A minibinder against a bacterial MPN domain-containing protein

The surface this binder covers on its target, a bacterial MPN domain-containing protein, has two parts: a helix with exposed hydrophobic side chains and an acidic residue near each end, and a neighbouring loop carrying a tryptophan, a tyrosine and several prolines. Nothing here has been tested at the bench; structures and effects on binding are all predictions.

Target sequence: MKMDSILPIRIPDALLNELYIHARSTYPYECCGWIEGSWEDHSTTVSRPCDNKQDEGNHPTAAERSAETAYVIEGPDLFEFNMKLDSQNPPVVIYHSHPNGRAYLSETDRQVATSPWGDGPSYPVQQLVIGIDSELVVESVLFAWEDSEMGFIEIARYSGANI

Starting binder, 66 residues: SEFLKKKKKFKDPLKAYRLNFILKYAKENGIELSYSQLKSVTEEEFEEAFKNFDEFEKFIEELKKQ

The predicted pose of the binder on its target:
Amino acid sequence: MKMDSILPIRIPDALLNELYIHARSTYPYECCGWIEGSWEDHSTTVSRPCDNKQDEGNHPTAAERSAETAYVIEGPDLFEFNMKLDSQNPPVVIYHSHPNGRAYLSETDRQVATSPWGDGPSYPVQQLVIGIDSELVVESVLFAWEDSEMGFIEIARYSGANI
Amino acid sequence: SEFLKKKKKFKDPLKAYRLNFILKYAKENGIELSYSQLKSVTEEEFEEAFKNFDEFEKFIEELKKQ
């Protein structure tokens, strides 16, 4: 079956809320992790939260968020991610949060998500960005690689939550 | 590039993304890897290297020696 990279994978409300809880738990710092699922039926099953290693120096907050800020999954977490890519329920979405309430892919986010050769995404996954501020989760937006654009495009938007 | 040519040789294209990870891991750890160091590594050898993190670290150390 051919994988359709721009067809939004289905993320049930309950799973999305788990990600929102994770984003709240790290606020005002960014969270990250991934969702496991299946490209065969375009479904998701379970979230896998990660420790965001960005804070080995300065972890960005709402006041510090810039176009140069990006989440960091590395070490054993990234190894697990890569090991699972050929499993029965692989990672299908990488997610991270922005503590400035804005659900967009920054230039640095795009660079991290893009192959070093520029020929496609670094991994065969969609990208979910969660906009969260001090009061609530504002919204989340799903992005996928589109070959004709040679870059990520928005493919879905989800309501936030009072979390 | 020569890495793109090697990436296209893998039988399972999802496993080719392992090359992206190796390059990212090496860069994060201050290790420069070249095509010549990766040229002879087979898909089966990549699979063995990804058996667990200890084997992966051994694999990276062996590549550095080349």
């Amino acid at each position: 079956m051919k994988m359709d990279s721009i067809l939004p994978i289905r993320i049930p409300d309950a799973l999305l809320n788990e990600l929102y809880i994770h984003a709240r738990s790290t606020y005002p710092y960014e969270c990250c992790g991934w969702i496991e699922g299946s490209w065969e039926d375009h479904s998701t099953t379970v979230s896998r939260p990660c420790d965001n290693k960005q804070d080995e120096g300065n972890h960005p907050t709402a006041a510090e968020r810039s176009a140069e800020t990006a989440y960091v999954i590395e070490g054993p977490d990234l190894f697990e991610f890569n090991m699972k890519l050929d499993s029965q329920n692989p990672p299908v979405v990488i997610y991270h949060s922005h503590p400035n309430g804005r659900a967009y892919l920054s230039e640095t986010d795009r660079q991290v998500a893009t192959s070093p050769w520029g020929d496609g995404p670094s991994y065969p996954v969609q990208q979910l960005v969660i906009g969260i501020d001090s009061e609530l989760v504002v919204e989340s937006v799903l992005f996928a690689w589109e070959d004709s654009e040679m870059g990520f495009i928005e493919i879905a938007r989800y309501s936030g939550a009072n979390i | 590039s020569e890495f793109l040519k090697k990436k296209k040789k893998f039988k399972d294209p999802l496993k080719a993304y392992r090359l992206n990870f190796i390059l990212k891991y090496a860069k994060e750890n201050g290790i420069e890897l070249s095509y010549s160091q990766l040229k002879s590594v087979t898909e089966e050898e990549f699979e063995e290297a990804f058996k667990n993190f200890d084997e992966f670290e051994k694999f990276i150390e062996e590549l550095k020696k080349q």

The binder's second helix spans both parts, with F21 against the target helix and Y17, N20 and L23 against the loop. Its first helix covers target W117, while its F50, F53 and F56 gather around target F79. This is the first working design, and each improvement replaces it.

D12N is predicted to bind better. The aspartate, in a binder loop, has no stable contact, whereas the asparagine grazes target D86. Removing a negative charge near that carboxylate probably eases repulsion, and the mutation is kept.

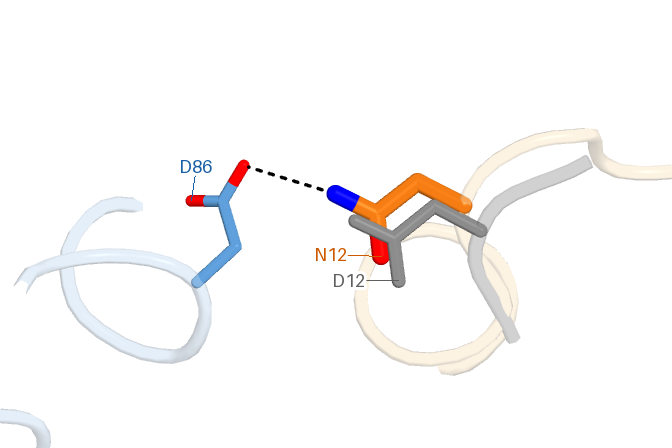
D12N beside target D86, with the old side chain gray, the new one orange and target residues blue. Each close-up shows one of several predicted models, with close polar atoms joined by dashes; only those that persist from model to model count as bonds in the text.

With E28Q, predicted binding is essentially unchanged. This second-helix glutamate lies near the like charge of target E74, and glutamine only brushes V72, I73, E74 and L78. Any relief may be offset by binder K7 losing target W117 and D119. The mutation is not kept.

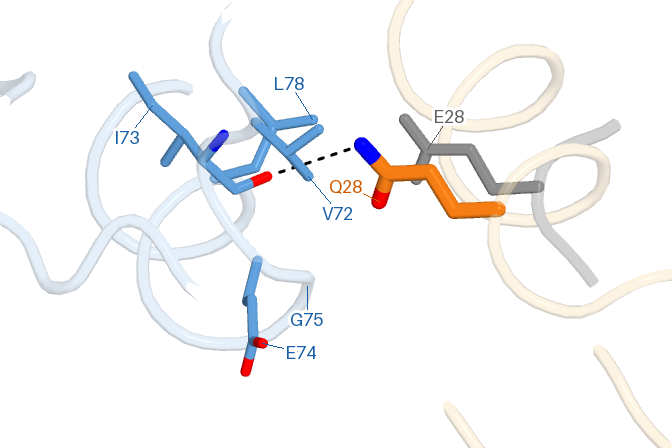
E28Q with target V72, I73, E74, G75 and L78.

Computed binding goes down with N20W. The asparagine rests on target P116 and W117 and hydrogen-bonds to the S122 backbone. Tryptophan retains only P116, and binder L23 loses W117 too, so a small polar group seems to fit better. N20 stays.

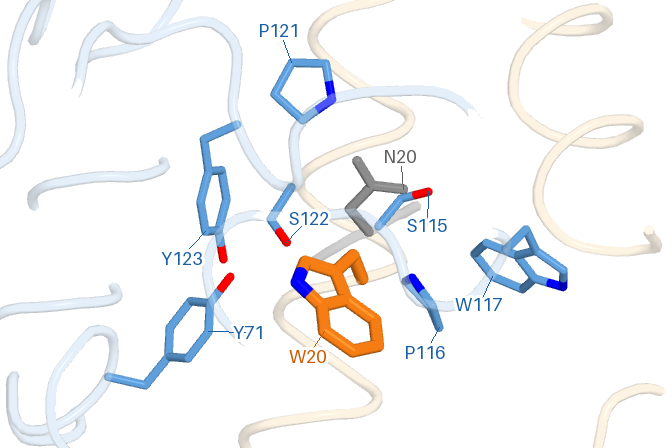
N20W among target residues including P116, W117 and S122.

N12D+Y17W+F56I is far less likely to bind, by the model, and is dropped. It restores the charge near target D86, enlarges the ring lying on S122, Y123 and P124, and takes an aromatic partner from F79. No reliable complex emerges, and the three effects cannot be separated.

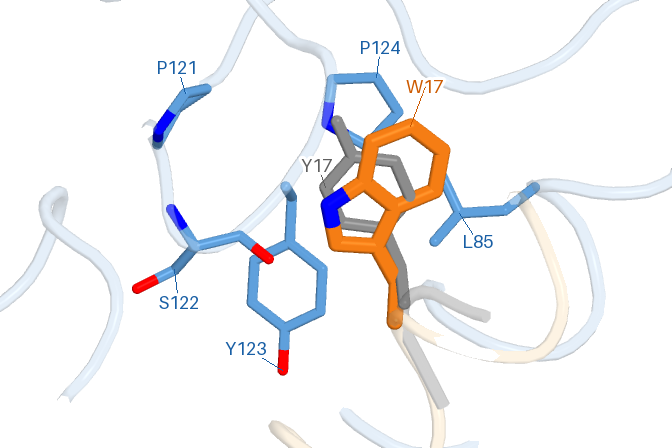
Y17W with target L85 and P121 through P124.

For K7V+N20Q+F53L, predicted binding is sharply reduced. In the working design, K7 touches target W117 and pairs with D119, N20 bonds to the S122 backbone, and F53 covers G75, P76 and F79. The variant cannot be placed with confidence and is discarded; the lost charge, longer amide and missing ring could each contribute.

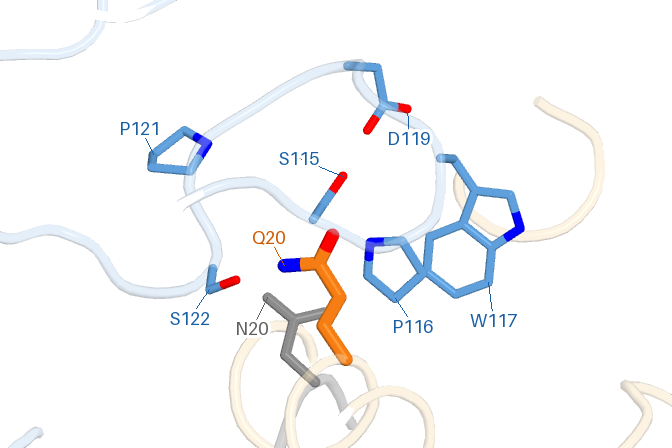
N20Q beside target residues including P116, W117 and S122.

S36E, in the binder's third helix, has a positive predicted effect and joins the working design. Neither side chain holds a target contact, so there is no direct explanation. Elsewhere, binder K6 and Y35 replace F3 and K7 on target W117, the K7 salt bridge goes, and binder K24 gains a hydrogen bond to the target T114 backbone.

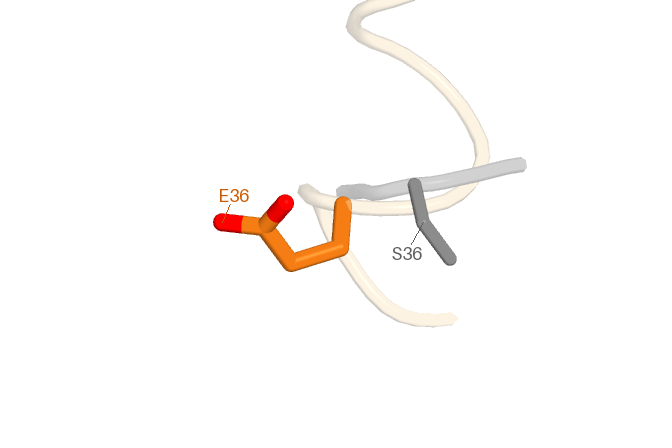
S36E, with no target residue near enough to draw.

K6F+L23H+F56Y is predicted to bind much worse and is set aside. Binder positions 6 and 23 both lose target W117, although the histidine still meets P116 and the tyrosine still meets F79. Binder K24 also loses its bonds to the target backbone. Uncovering W117 is a plausible cause, but no single mutation can be blamed.

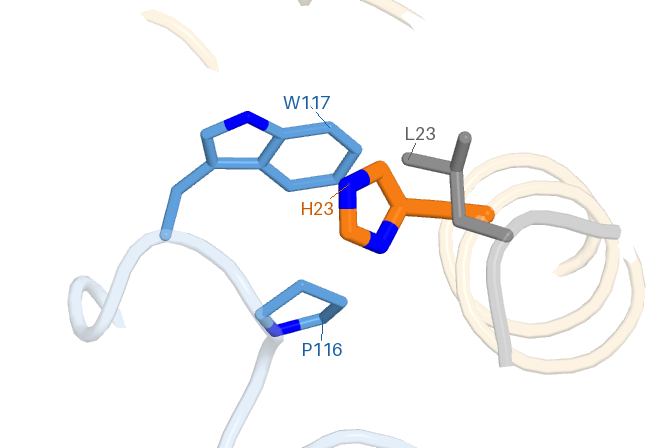
L23H next to target P116 and W117.

With F21Y, computed binding goes down steeply. Either ring lies against target L78, F79 and N82, but with tyrosine the binder shifts, and its N12 loses a hydrogen bond to target D86. The hydroxyl is probably hard to accommodate in this largely nonpolar spot, and phenylalanine stays.

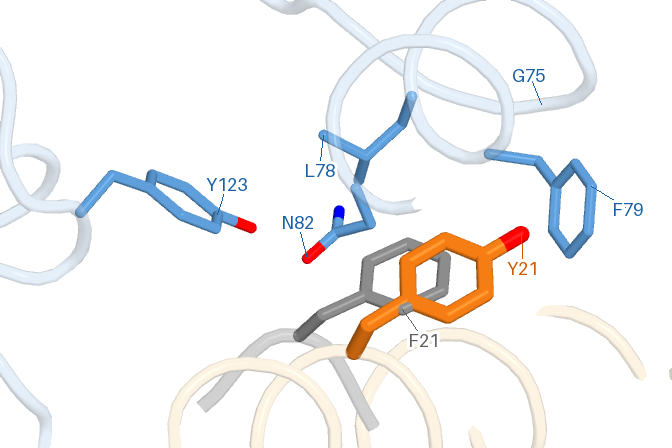
F21Y with target G75, L78, F79, N82 and Y123.

The predicted effect of E2M is strongly negative, so it is not kept. The glutamate lies against target W117, and with methionine the model finds no convincing placement. That contact hardly explains so large a change, though an acidic residue may help stabilize the start of the first helix.

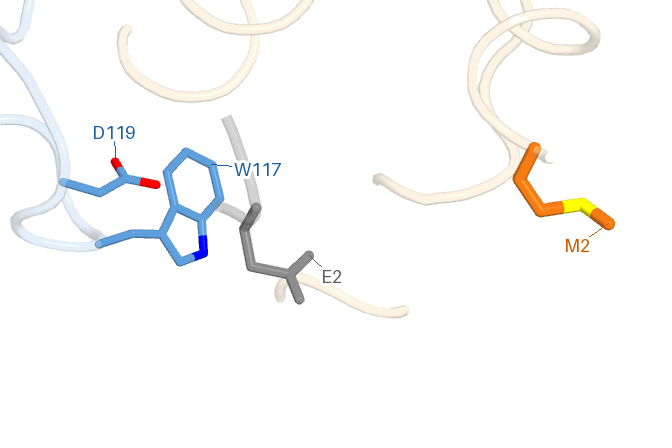
E2M laid onto the working design's pose, near target W117 and D119.

F21Q makes the design far less likely to bind, by the model. A flexible amide replaces the ring on target L78, F79 and N82, and the binder's position becomes uncertain. Taken with the tyrosine result, this suggests a need for a wholly nonpolar side chain. F21 remains.

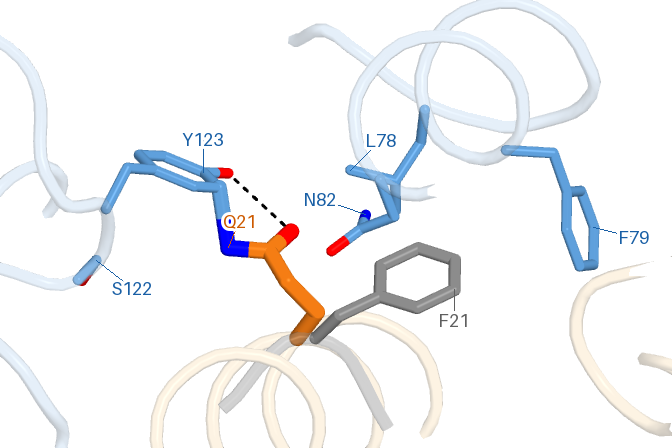
F21Q with target L78, F79, N82, S122 and Y123.

Predicted binding is improved by K24E+E28Q+L33I, and all three are carried forward. Binder position 24 gives up target P116 and backbone bonds to V112 and T114, settling on L78. Q28 sheds the charge near target E74, lies against that residue and hydrogen-bonds to the I73 backbone. Position 33, in a loop, has no lasting contact either way. E28Q alone was neutral before S36E arrived, so any benefit from it seems to depend on context.

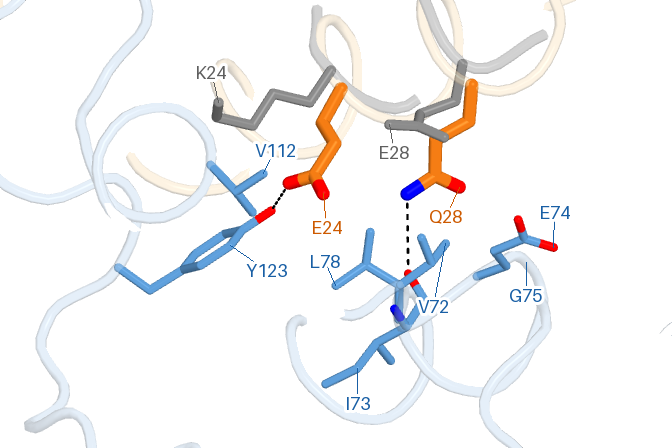
K24E and E28Q with target residues including I73, E74, L78 and V112.

L14G+F50Y+F56G is predicted to bind far worse and is dropped. Binder L14 normally touches target D86, F50 covers F79 and M83, and F56 also meets F79. There is no trustworthy complex to inspect, but two glycines would remove packing and could loosen their helices.

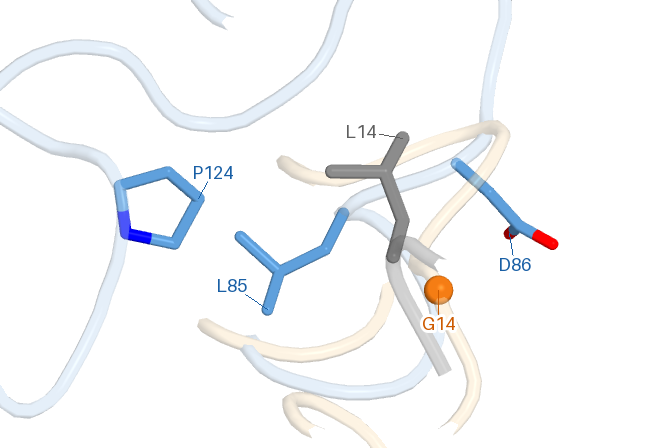
L14G superimposed on the working design's pose, with target L85, D86 and P124.

With L14P+Y17D+F21D, computed binding falls a long way, and the working design stands. The model cannot settle on an arrangement. Proline may disrupt the second helix, while the aspartates put charge where rings covered target Y123, P124, L78 and F79.

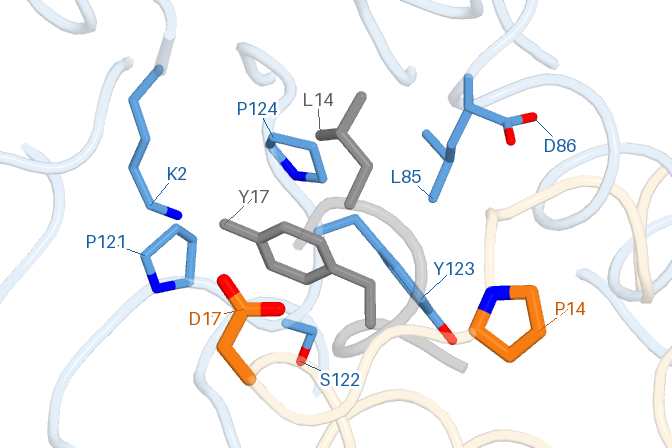
Y17D and L14P overlaid on the working design's pose, near target D86, Y123 and P124.

F21Q+Q28E+F50V has a large negative predicted effect and is discarded. It takes two rings off target F79 and returns a negative charge beside E74, leaving no dependable pose. F21Q was already damaging alone, so this says little about the other two.

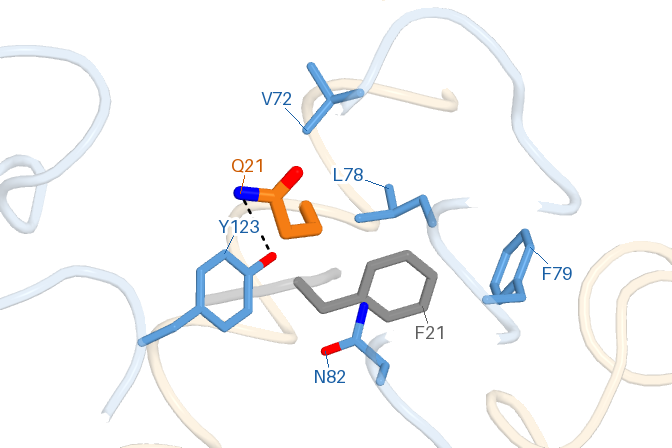
F21Q with target V72, L78, F79, N82 and Y123.

Y17I greatly reduces predicted binding. Isoleucine still reaches target Y123 and P124 but loses S122; the binder moves, and its first three residues let go of target D119. The long, flat tyrosine appears to seat the binder in a way a short branched chain cannot, and it is retained.

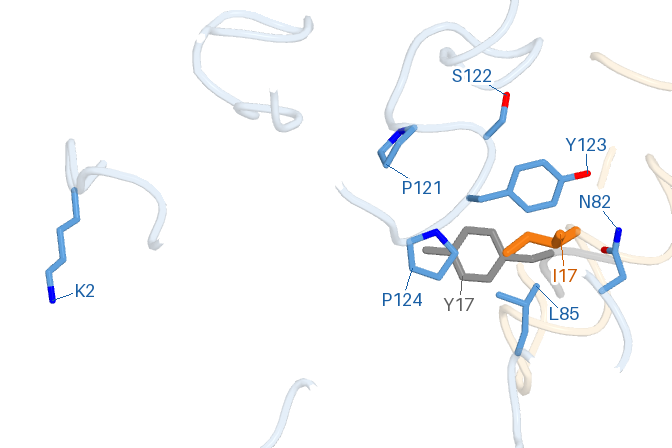
Y17I with target residues including S122, Y123 and P124.

F3W leaves computed binding about where it was. The larger first-helix ring reaches target W117 and the backbone bond to D119 persists, but binder S1 and E2 lose D119. Gain and loss may cancel, and the working design keeps F3.

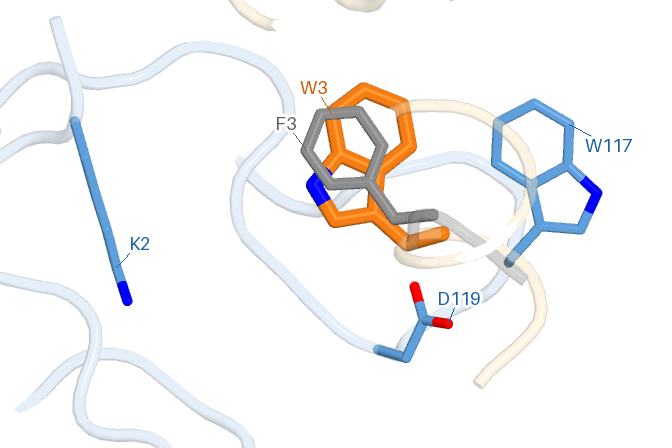
F3W with target K2, W117 and D119.

Y25M is much less likely to bind, by the model, and is not adopted. Both side chains touch target G75 from the second helix, so the local contact does not explain it. Farther off, binder E2 and F3 lose their bonds to target D119 and binder K6 leaves W117, hinting that the ring helps orient the whole binder.

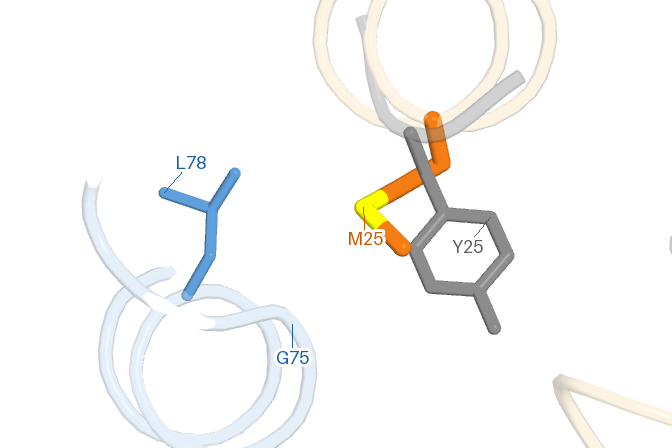
Y25M beside target G75 and L78.

For F21Q+E24S+F50V, predicted binding is heavily reduced. The original side chains together cover target L78, F79, N82 and M83, and the smaller replacements yield no credible complex. Losing F21 may be enough to account for this. None is kept.

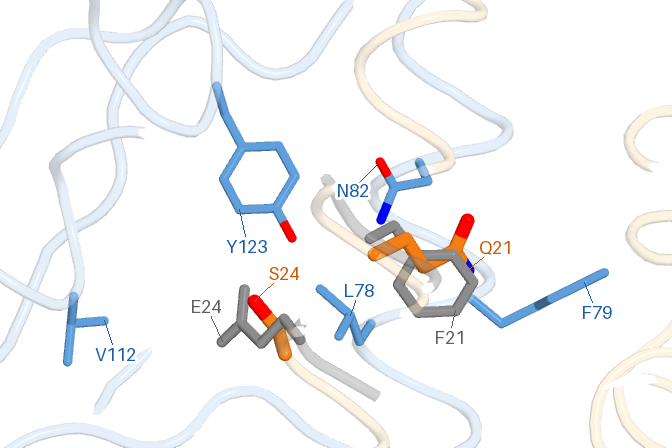
F21Q and E24S with target L78, F79, N82, V112 and Y123.

The best design overall is the starting binder with D12N+K24E+E28Q+L33I+S36E. It is predicted to bind far better than the start, and its interface is modelled with confidence.

Final sequence: SEFLKKKKKFKNPLKAYRLNFILEYAKQNGIEISYEQLKSVTEEEFEEAFKNFDEFEKFIEELKKQ

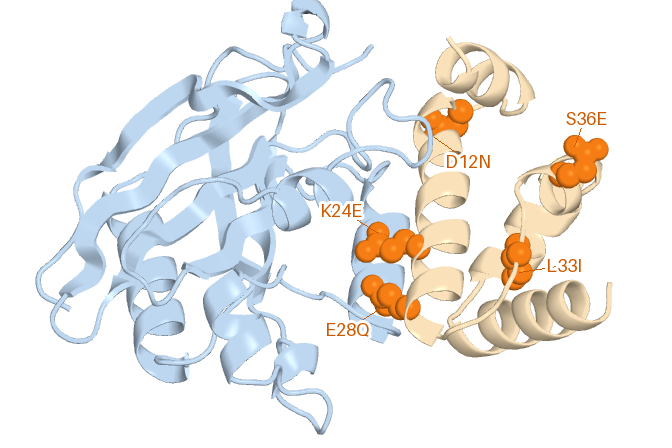
The final complex, with the target pale blue, the binder pale orange and side chains that differ from the start as orange spheres.

Against this target, the predictions favor an aromatic core with polar edges. Binder position 21 is best as phenylalanine, on target L78, F79 and N82. Tyrosine is favored at 17, on target S122 to P124, and at 25, on G75. Binder F50, F53 and F56 surround target F79 and look worth preserving, though they are changed only in combinations. On the target loop, the model prefers a small hydrogen-bonding asparagine at binder position 20, with binder E2, K6, L23 and Y35 around W117.

At the edges, the predictions favor neutral amides at binder positions 12 and 28, facing target D86 and E74, although Q28 helps only in a design that also carries E24 and I33. Glutamate at 36 is favored without touching the target. The changes to avoid are polar groups at binder position 21, bulk at 20, aliphatic replacements for the two interface tyrosines of the second helix, methionine at 2, and probably glycine or proline within the contacting helices.